Side-chain swaps in a minibinder against flagellar protein FliL

The target was flagellar protein FliL from Negativicutes.

Target sequence: MHVMNKNAAQTEHRDPGVFVKLGDPKEGLIVNVGGVNTGRYLKIGVVLELSPDSVGKDGKIAPANETKILDAVLQVLRAKKAEDFDPSKQGALKINIKEEVNKAFGKDCVYEVYITTFVLQ

Starting binder sequence: GQQQAAYANRKFNRKLLEEILEEFKENMQEMEQQMEEEAEEAKGGGKKKKAKKQQRRRQRQMTRDFERLAEAMQRALRRAA

Predicted structure:
């Protein structure tokens, strides 16, 4: 068995992130794909790992910042067409989400994006 | 309720981790059931093999993200303890 001394060890030594599950606890985020006239929707589970600098004194993300994060993610999802959700493009989707959330915060705050549920109807 | 703000943050992360681990277990069980049902139905449909291949790829991507997330959250919980 190989030893876990590869790049994973470097990731394990950074300060722990703060995790935020977006949207409804069970349904995640629901958006229309390609506009409302298409009748298609996406149900997607998104969890963000944010740097510890993203939380306030109480250890929580301020409500205004939670709103900015949610708006940024929804803006990314709503701008996509169905082909943009092809599995081969999931990496690009995560990068877009990271970039828009960082932009909304005004700093590099996103460590990772995790997609935990994906249903395209 | 009288804990310091820093201690409250660690308790919040522990509760969230437990919730996500429960969701992970449920999603893995559902994905296994879906794949078993699709295997039983798939013997006839050649024209659906491309869409089915993409569905399985999405399922594998979600499973990998669940595993990465669970590992990251467990690591964060150990550091907070």
């Amino acid at each position: 068995m190989h030893v876990m001394n590869k790049n994973a060890a470097q990731t394990e030594h950074r300060d722990p992130g703060v995790f935020v599950k977006l949207g409804d606890p069970k349904e995640g985020l629901i958006v229309n794909v390609g506009g409302v006239n298409t009748g298609r929707y996406l149900k997607i589970g998104v969890v963000l790992e944010l740097s510890p600098d993203s939380v306030g004194k109480d250890g929580k993300i301020a409500p205004a910042n939670e709103t900015k994060i949610l708006d940024a993610v929804l803006q990314v999802l709503r701008a996509k067409k169905a082909e943009d959700f092809d599995p081969s493009k999931q990496g690009a989707l995560k990068i877009n989400i990271k970039e828009e959330v960082n932009k909304a915060f005004g700093k590099d705050c996103v460590y990772e994006v995790y997609i935990t549920t994906f249903v395209l109807q | 309720g009288q804990q310091q703000a820093a201690y409250a943050n660690r308790k919040f992360n522990r509760k969230l981790l437990e919730e996500i681990l429960e969701e992970f277990k449920e999603n893995m069980q559902e994905m296994e059931q879906q794949m078993e049902e699709e295997a039983e139905e798939a013997k006839g449909g050649g024209k659906k093999k491309k869409a089915k291949k993409q569905q399985r790829r999405r399922q594998r991507q979600m499973t990998r993200d669940f595993e990465r997330l669970a590992e990251a959250m467990q690591r964060a919980l150990r550091r907070a303890a």

All structures and outcomes described here were predicted computationally, and none was verified by measurement.

(1) The starting binder, the first reference, received Q54->A, D65->S and R79->G. Q54 had hydrogen-bonded to target D86, D65 had formed a salt bridge with target K94, and R79 had bonded to the target's R14 backbone. In this variant, predicted binding was weaker than in the reference. All three links disappeared, which probably explained the decline, although S65 kept a hydrogen bond to the target's I115 backbone.

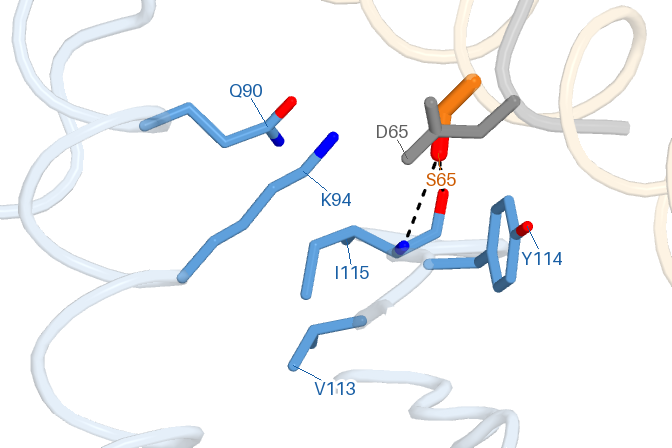
D65->S near target K94 and I115, with the old side chain gray, the new one orange and target residues blue. These views use one predicted model apiece and draw its polar contacts as dashes; the text counts only contacts that most of the models share.

(2) The swaps were F24->W, A72->R and R79->Q. F24 had made no lasting contact, A72 had rested on target F19, and R79 had reached target R14. Against the target, the design performed better in the model and became the reference. R72 still touched target F19 while adding a salt bridge to target E49 and bonds to the target's R14 and D15 backbone. Q79 bonded to target D15, and W24 stayed unengaged. Arginine's reach and charge plausibly helped, though the swap was not tested alone.

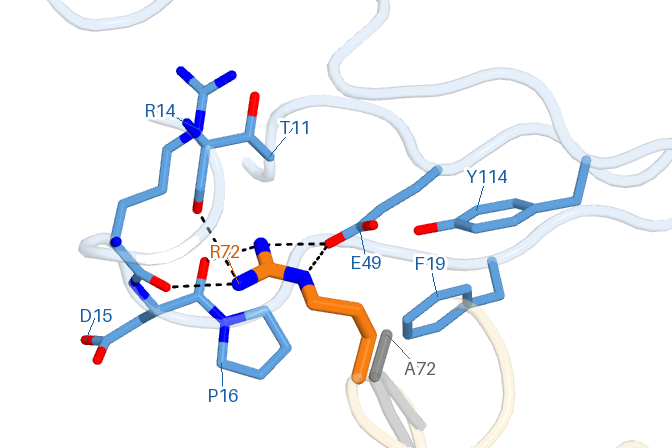
A72->R with target R14, D15, F19 and E49.

(3) R57->L, D65->L, R68->H and R72->Y were combined. R57 had touched target P87, while the other three had formed salt bridges with target K94, E112 and E49, respectively. This sequence was predicted to bind far more loosely. No reliable placement on the target emerged, perhaps because three charge pairs were removed at once.

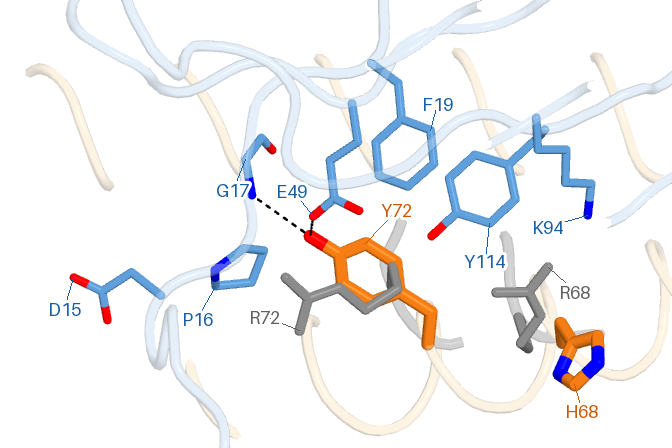
R72->Y and R68->H with target F19, E49, K94 and Y114.

(4) This design carried Q54->F, L69->Y and R72->D. Q54 had touched target P87, L69 had nestled among target F19, V47 and Y114, and R72 had paired with target E49. Modelled binding was much weaker than in the reference, and the binder's position was uncertain. Aspartate may have repelled target E49, and tyrosine may have crowded the hydrophobic patch.

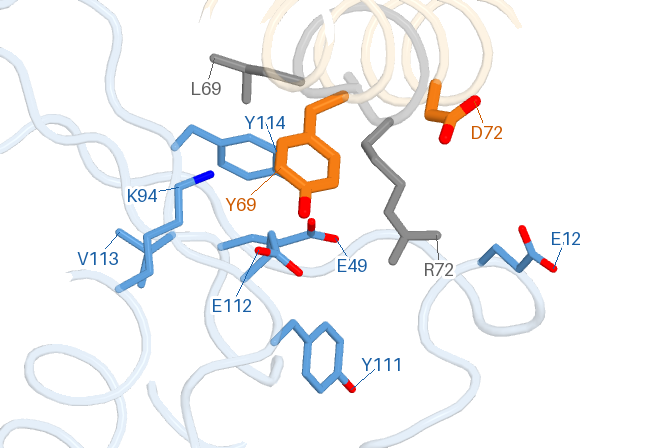
R72->D and L69->Y, overlaid on the reference pose, with target E49, E112 and Y114.

(5) Q61->V and R72->E altered the second helix, where Q61 had bonded to the target's P87 backbone and R72 had engaged target R14, D15 and E49. The variant was predicted to perform worse than the reference. V61 only grazed target P87, E72 retained just the contact with target F19, and the binder shifted. Losing polar anchors at two points along the helix was the likely cause.

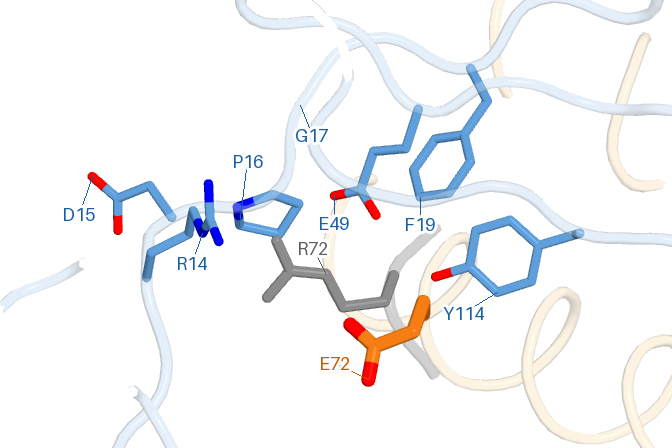
R72->E with target R14, D15, F19 and E49.

(6) E23->N and N27->A lay in the first helix. E23 had formed a salt bridge with target K21 and a hydrogen bond with target T117, and N27 had bonded to target T116 and T117. The sequence was computed to bind far more tightly and became the reference. N23 bonded to target K21 and the target's P25 backbone, A27 lay against target T117, and binder E19 took over the salt bridge. The smaller side chains may have let the helix settle more comfortably.

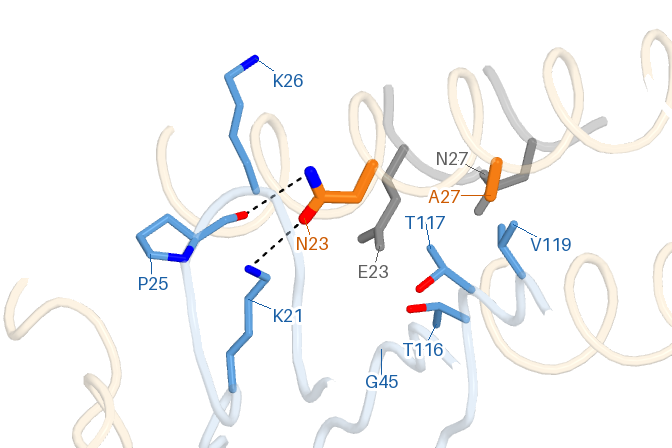
E23->N and N27->A with target K21, P25, T116 and T117.

(7) Q3->T changed an unengaged loop residue, and R72->Y replaced the partner of target E49 and the target's H13 to D15 backbone. Predicted binding was far weaker than in the reference. Y72 lay against target R14, P16 and F19 and bonded to the target's T11 backbone, but formed no salt bridge. Since T3 also made no contact, the loss of arginine was the likelier cause.

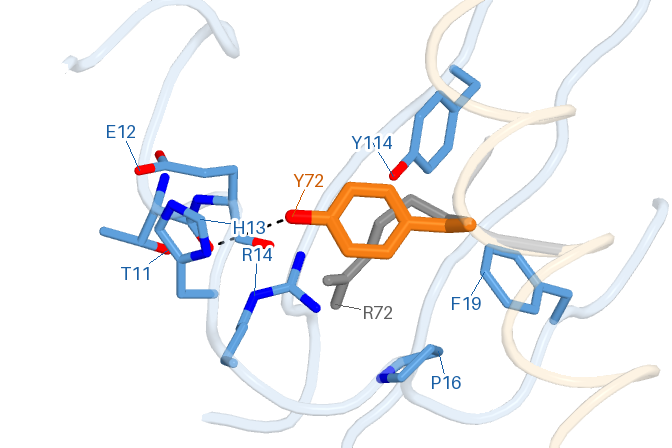
R72->Y with target T11, R14, P16 and F19.

(8) The swaps were E30->R, F66->W and R68->M. E30 had contacted target V119 and Q121, F66 had brushed target T116, and R68 had paired with target E112. The design performed far worse in the model. W66 gained a bond to the target's T116 backbone, but R30 disengaged, M68 lacked the salt bridge, and the binder shifted, losing contacts with target K21. The charge reversal or the bulkier ring may have displaced the first helix.

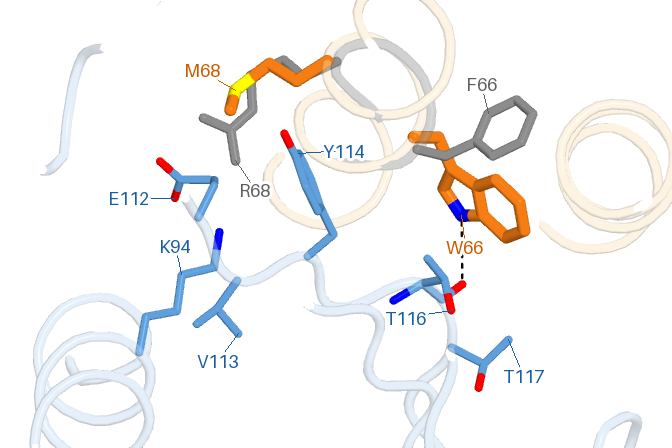
R68->M and F66->W with target E112, Y114 and T116.

(9) A8->N was paired with R58->Q. A8 had been free of the target, while R58 had touched target P87 and F118 and bonded to the target's F85 backbone. The sequence was predicted to bind about as tightly as the reference, which was retained. N8 stayed free and Q58 kept only the contact with target F118, suggesting that the backbone bond was dispensable.

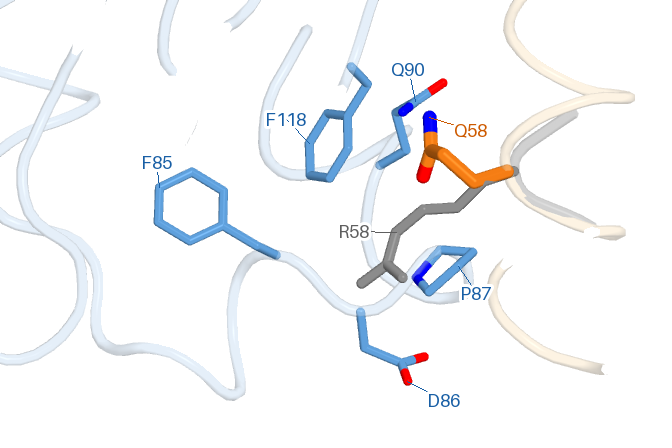
R58->Q with target F85, P87 and F118.

(10) This design combined Q3->H, L16->E and Q34->H. Q3 had been unengaged, L16 had leaned on target K21, and Q34 had skimmed target V119 and L120. Computed binding was much weaker than in the reference. None of the new residues held a contact, and the binder shifted, separating its E19 from target K21. A carboxylate probably suited leucine's packing site poorly, even near a lysine.

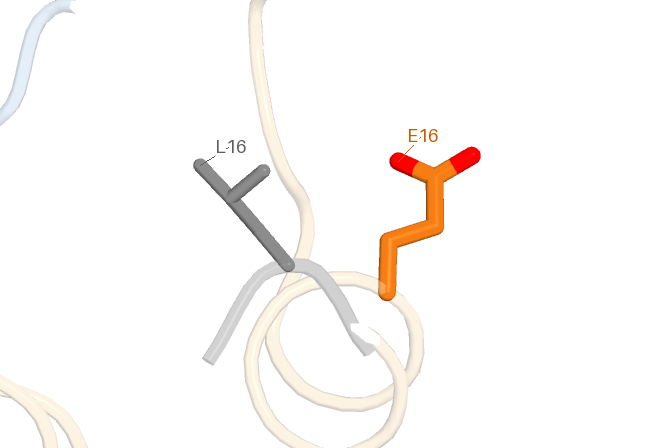
L16->E, with the old binder overlaid on the new pose and no target residue near enough to draw.

(11) A6->N accompanied R58->Q. A6 had grazed target V20, and R58 had contacted target F85, P87 and F118. In the model, the variant performed on par with the reference and was not carried forward. N6 made no lasting contact, while Q58 lay against target P87 and F118, again suggesting that this site did not need a positive charge.

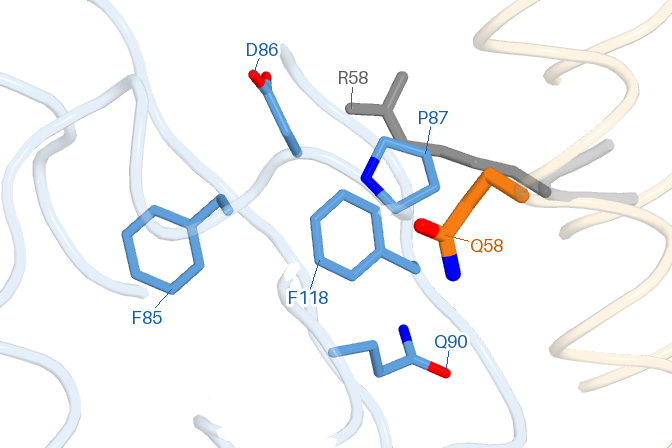
R58->Q beside target F85, D86, P87 and F118.

(12) The swaps were Q3->M, M31->Q and R75->M. Q3 had been free, M31 had brushed target F118, and R75 had touched target P16 and bonded to the target's R14 backbone. The sequence was predicted to bind more loosely. Yet M3 settled against target V20, L22, I69 and L70, the surrounding loop gained backbone bonds, and Q31 bonded to the target's F118 backbone. M75 lost the bond to target R14, and binder R68 lost its salt bridge, but the contacts did not clearly explain the result.

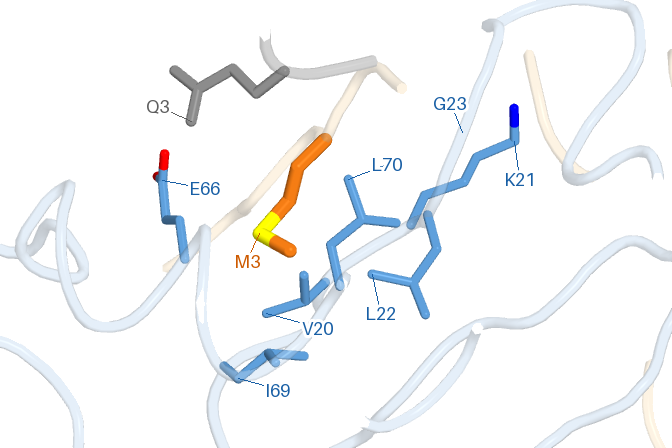
Q3->M, with the old binder overlaid on the new pose, near target V20, L22, I69 and L70.

(13) Q2->N and Q61->N shortened two amides. Q2 had no partner, while Q61 had bonded to the target's P87 backbone and touched target Q90. Predicted binding was about as strong as in the reference, which stayed in place. N2 remained free and N61 kept both interactions, so the shorter amide apparently sufficed.

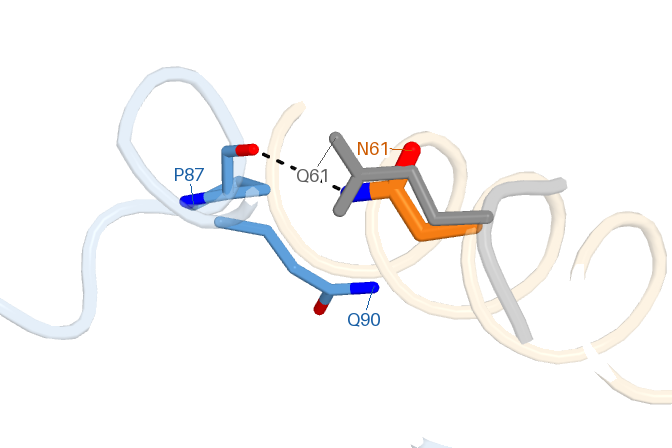
Q61->N with target P87 and Q90.

(14) A27->V, R58->E, R68->M and R72->Y were made together. A27 had touched target T117, R58 had lain against target P87 and F118, and R68 and R72 had paired with target E112 and E49. The variant was predicted to perform far worse and could not be placed reliably. Removing three arginines, two of them in salt bridges, probably spoiled the charge match.

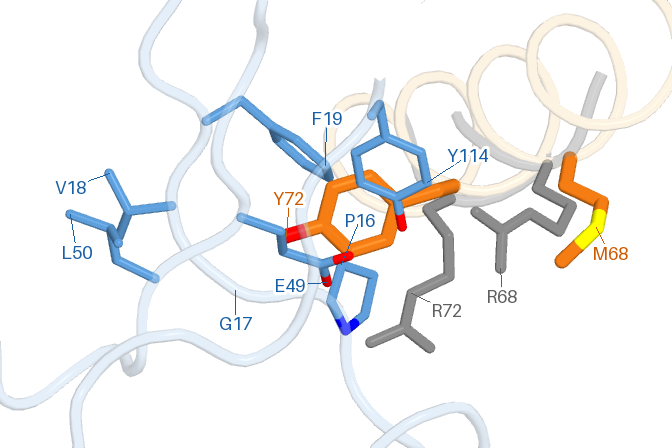
R72->Y and R68->M, overlaid on the reference pose, with target F19, E49 and Y114.

(15) The swaps were M31->L and Q79->N. M31 had skimmed target F118, and Q79 had bonded to target D15. The sequence bound with essentially unchanged predicted tightness, and the reference was kept. L31 rested on target V119, while N79 only grazed target D15 and P16. Either both changes were minor or they offset each other.

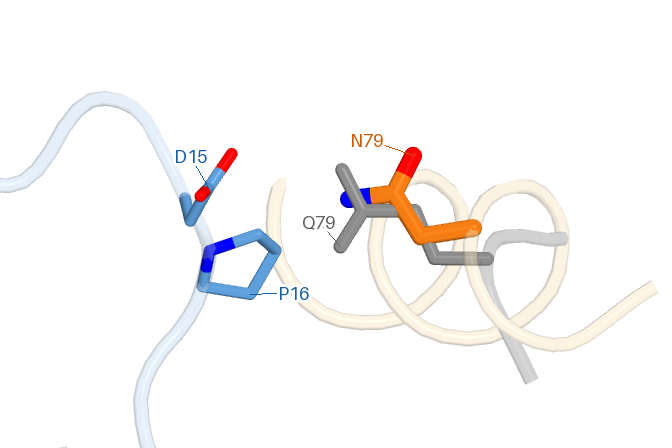
Q79->N with target D15 and P16.

(16) This design carried A5->P, A6->N, M31->T and Q61->N. A5 had been free, A6 and M31 had brushed target V20 and F118, respectively, and Q61 had bonded to target P87. Modelled binding was stronger, and the design became the reference. N61 kept its bond and the other new residues made only light contacts, but binder Q4 now reached target P63, and binder Y7 lay against target V18 and F19. Proline may have stiffened the loop in a useful shape, although no design isolated it.

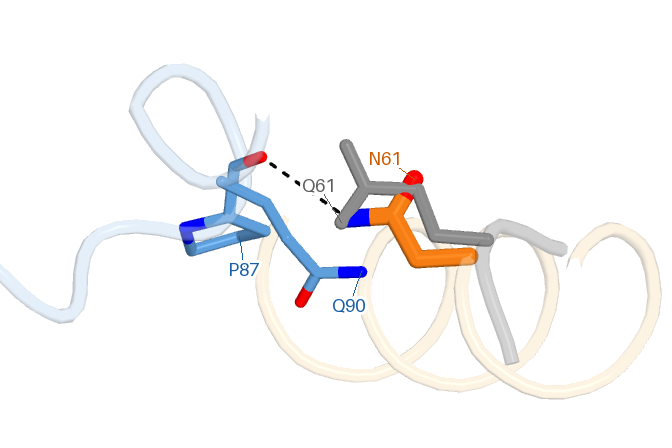
Q61->N beside target P87 and Q90.

(17) The swaps were Y7->F, L16->V and Q54->H. Y7 had sat among target V18, F19, V20, V55 and I61 and bonded to target G59 and E66. L16 had touched target F19 and K21, and Q54 had contacted target D86 and P87. The variant performed worse than the reference in the model. H54 preserved its contacts, whereas F7 and V16 scarcely reached the target, pointing to the missing hydroxyl, the shorter aliphatic side chain, or both.

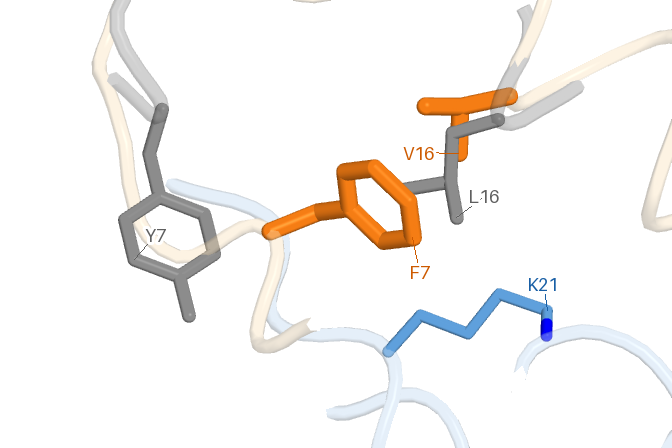
Y7->F and L16->V, with the old binder overlaid on the new pose, near target K21.

Design 16 was the best overall, with a confidently modelled interface and far better predicted binding than the start. It carried A5->P, A6->N, E23->N, F24->W, N27->A, M31->T, Q61->N, A72->R and R79->Q.

Final binder sequence: GQQQPNYANRKFNRKLLEEILENWKEAMQETEQQMEEEAEEAKGGGKKKKAKKQQRRRQRNMTRDFERLAERMQRALRQAA

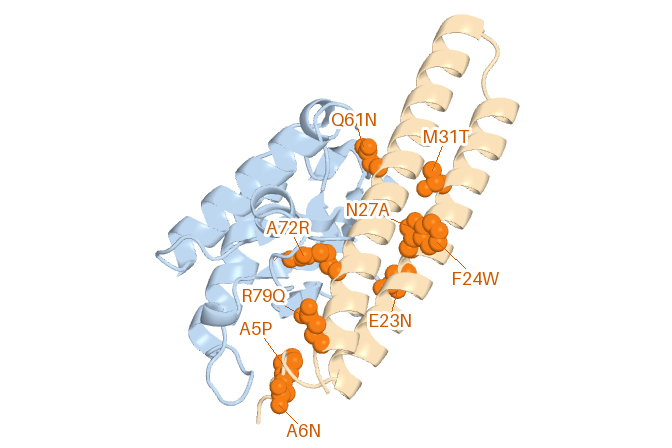
The final complex, with the target pale blue, the binder pale orange and side chains that differ from the start as orange spheres.

On the binder's second helix, the predictions favored arginine at 72, reaching target E49 and the target's R14 and D15 backbone, aspartate at 65 opposite target K94, and an amide at 61 beside target P87. Between these polar anchors, hydrophobic M62 and L69 covered target F118, F19, V47 and Y114. On the first helix, they favored L16, E19 and N23 around target K21, a small residue at 27 against target T117, and glutamate at 30 near target K43 and Q121. In the loop, tyrosine at 7 supplied both hydrophobic packing and a bond to target E66. Binder positions 31, 58 and 79 tolerated some variation.

The changes to avoid, all judged from combined swaps, were tyrosine or an acid at 72, loss of the acid at 65, a charged or shorter residue at 16, and the removal of several salt bridges together.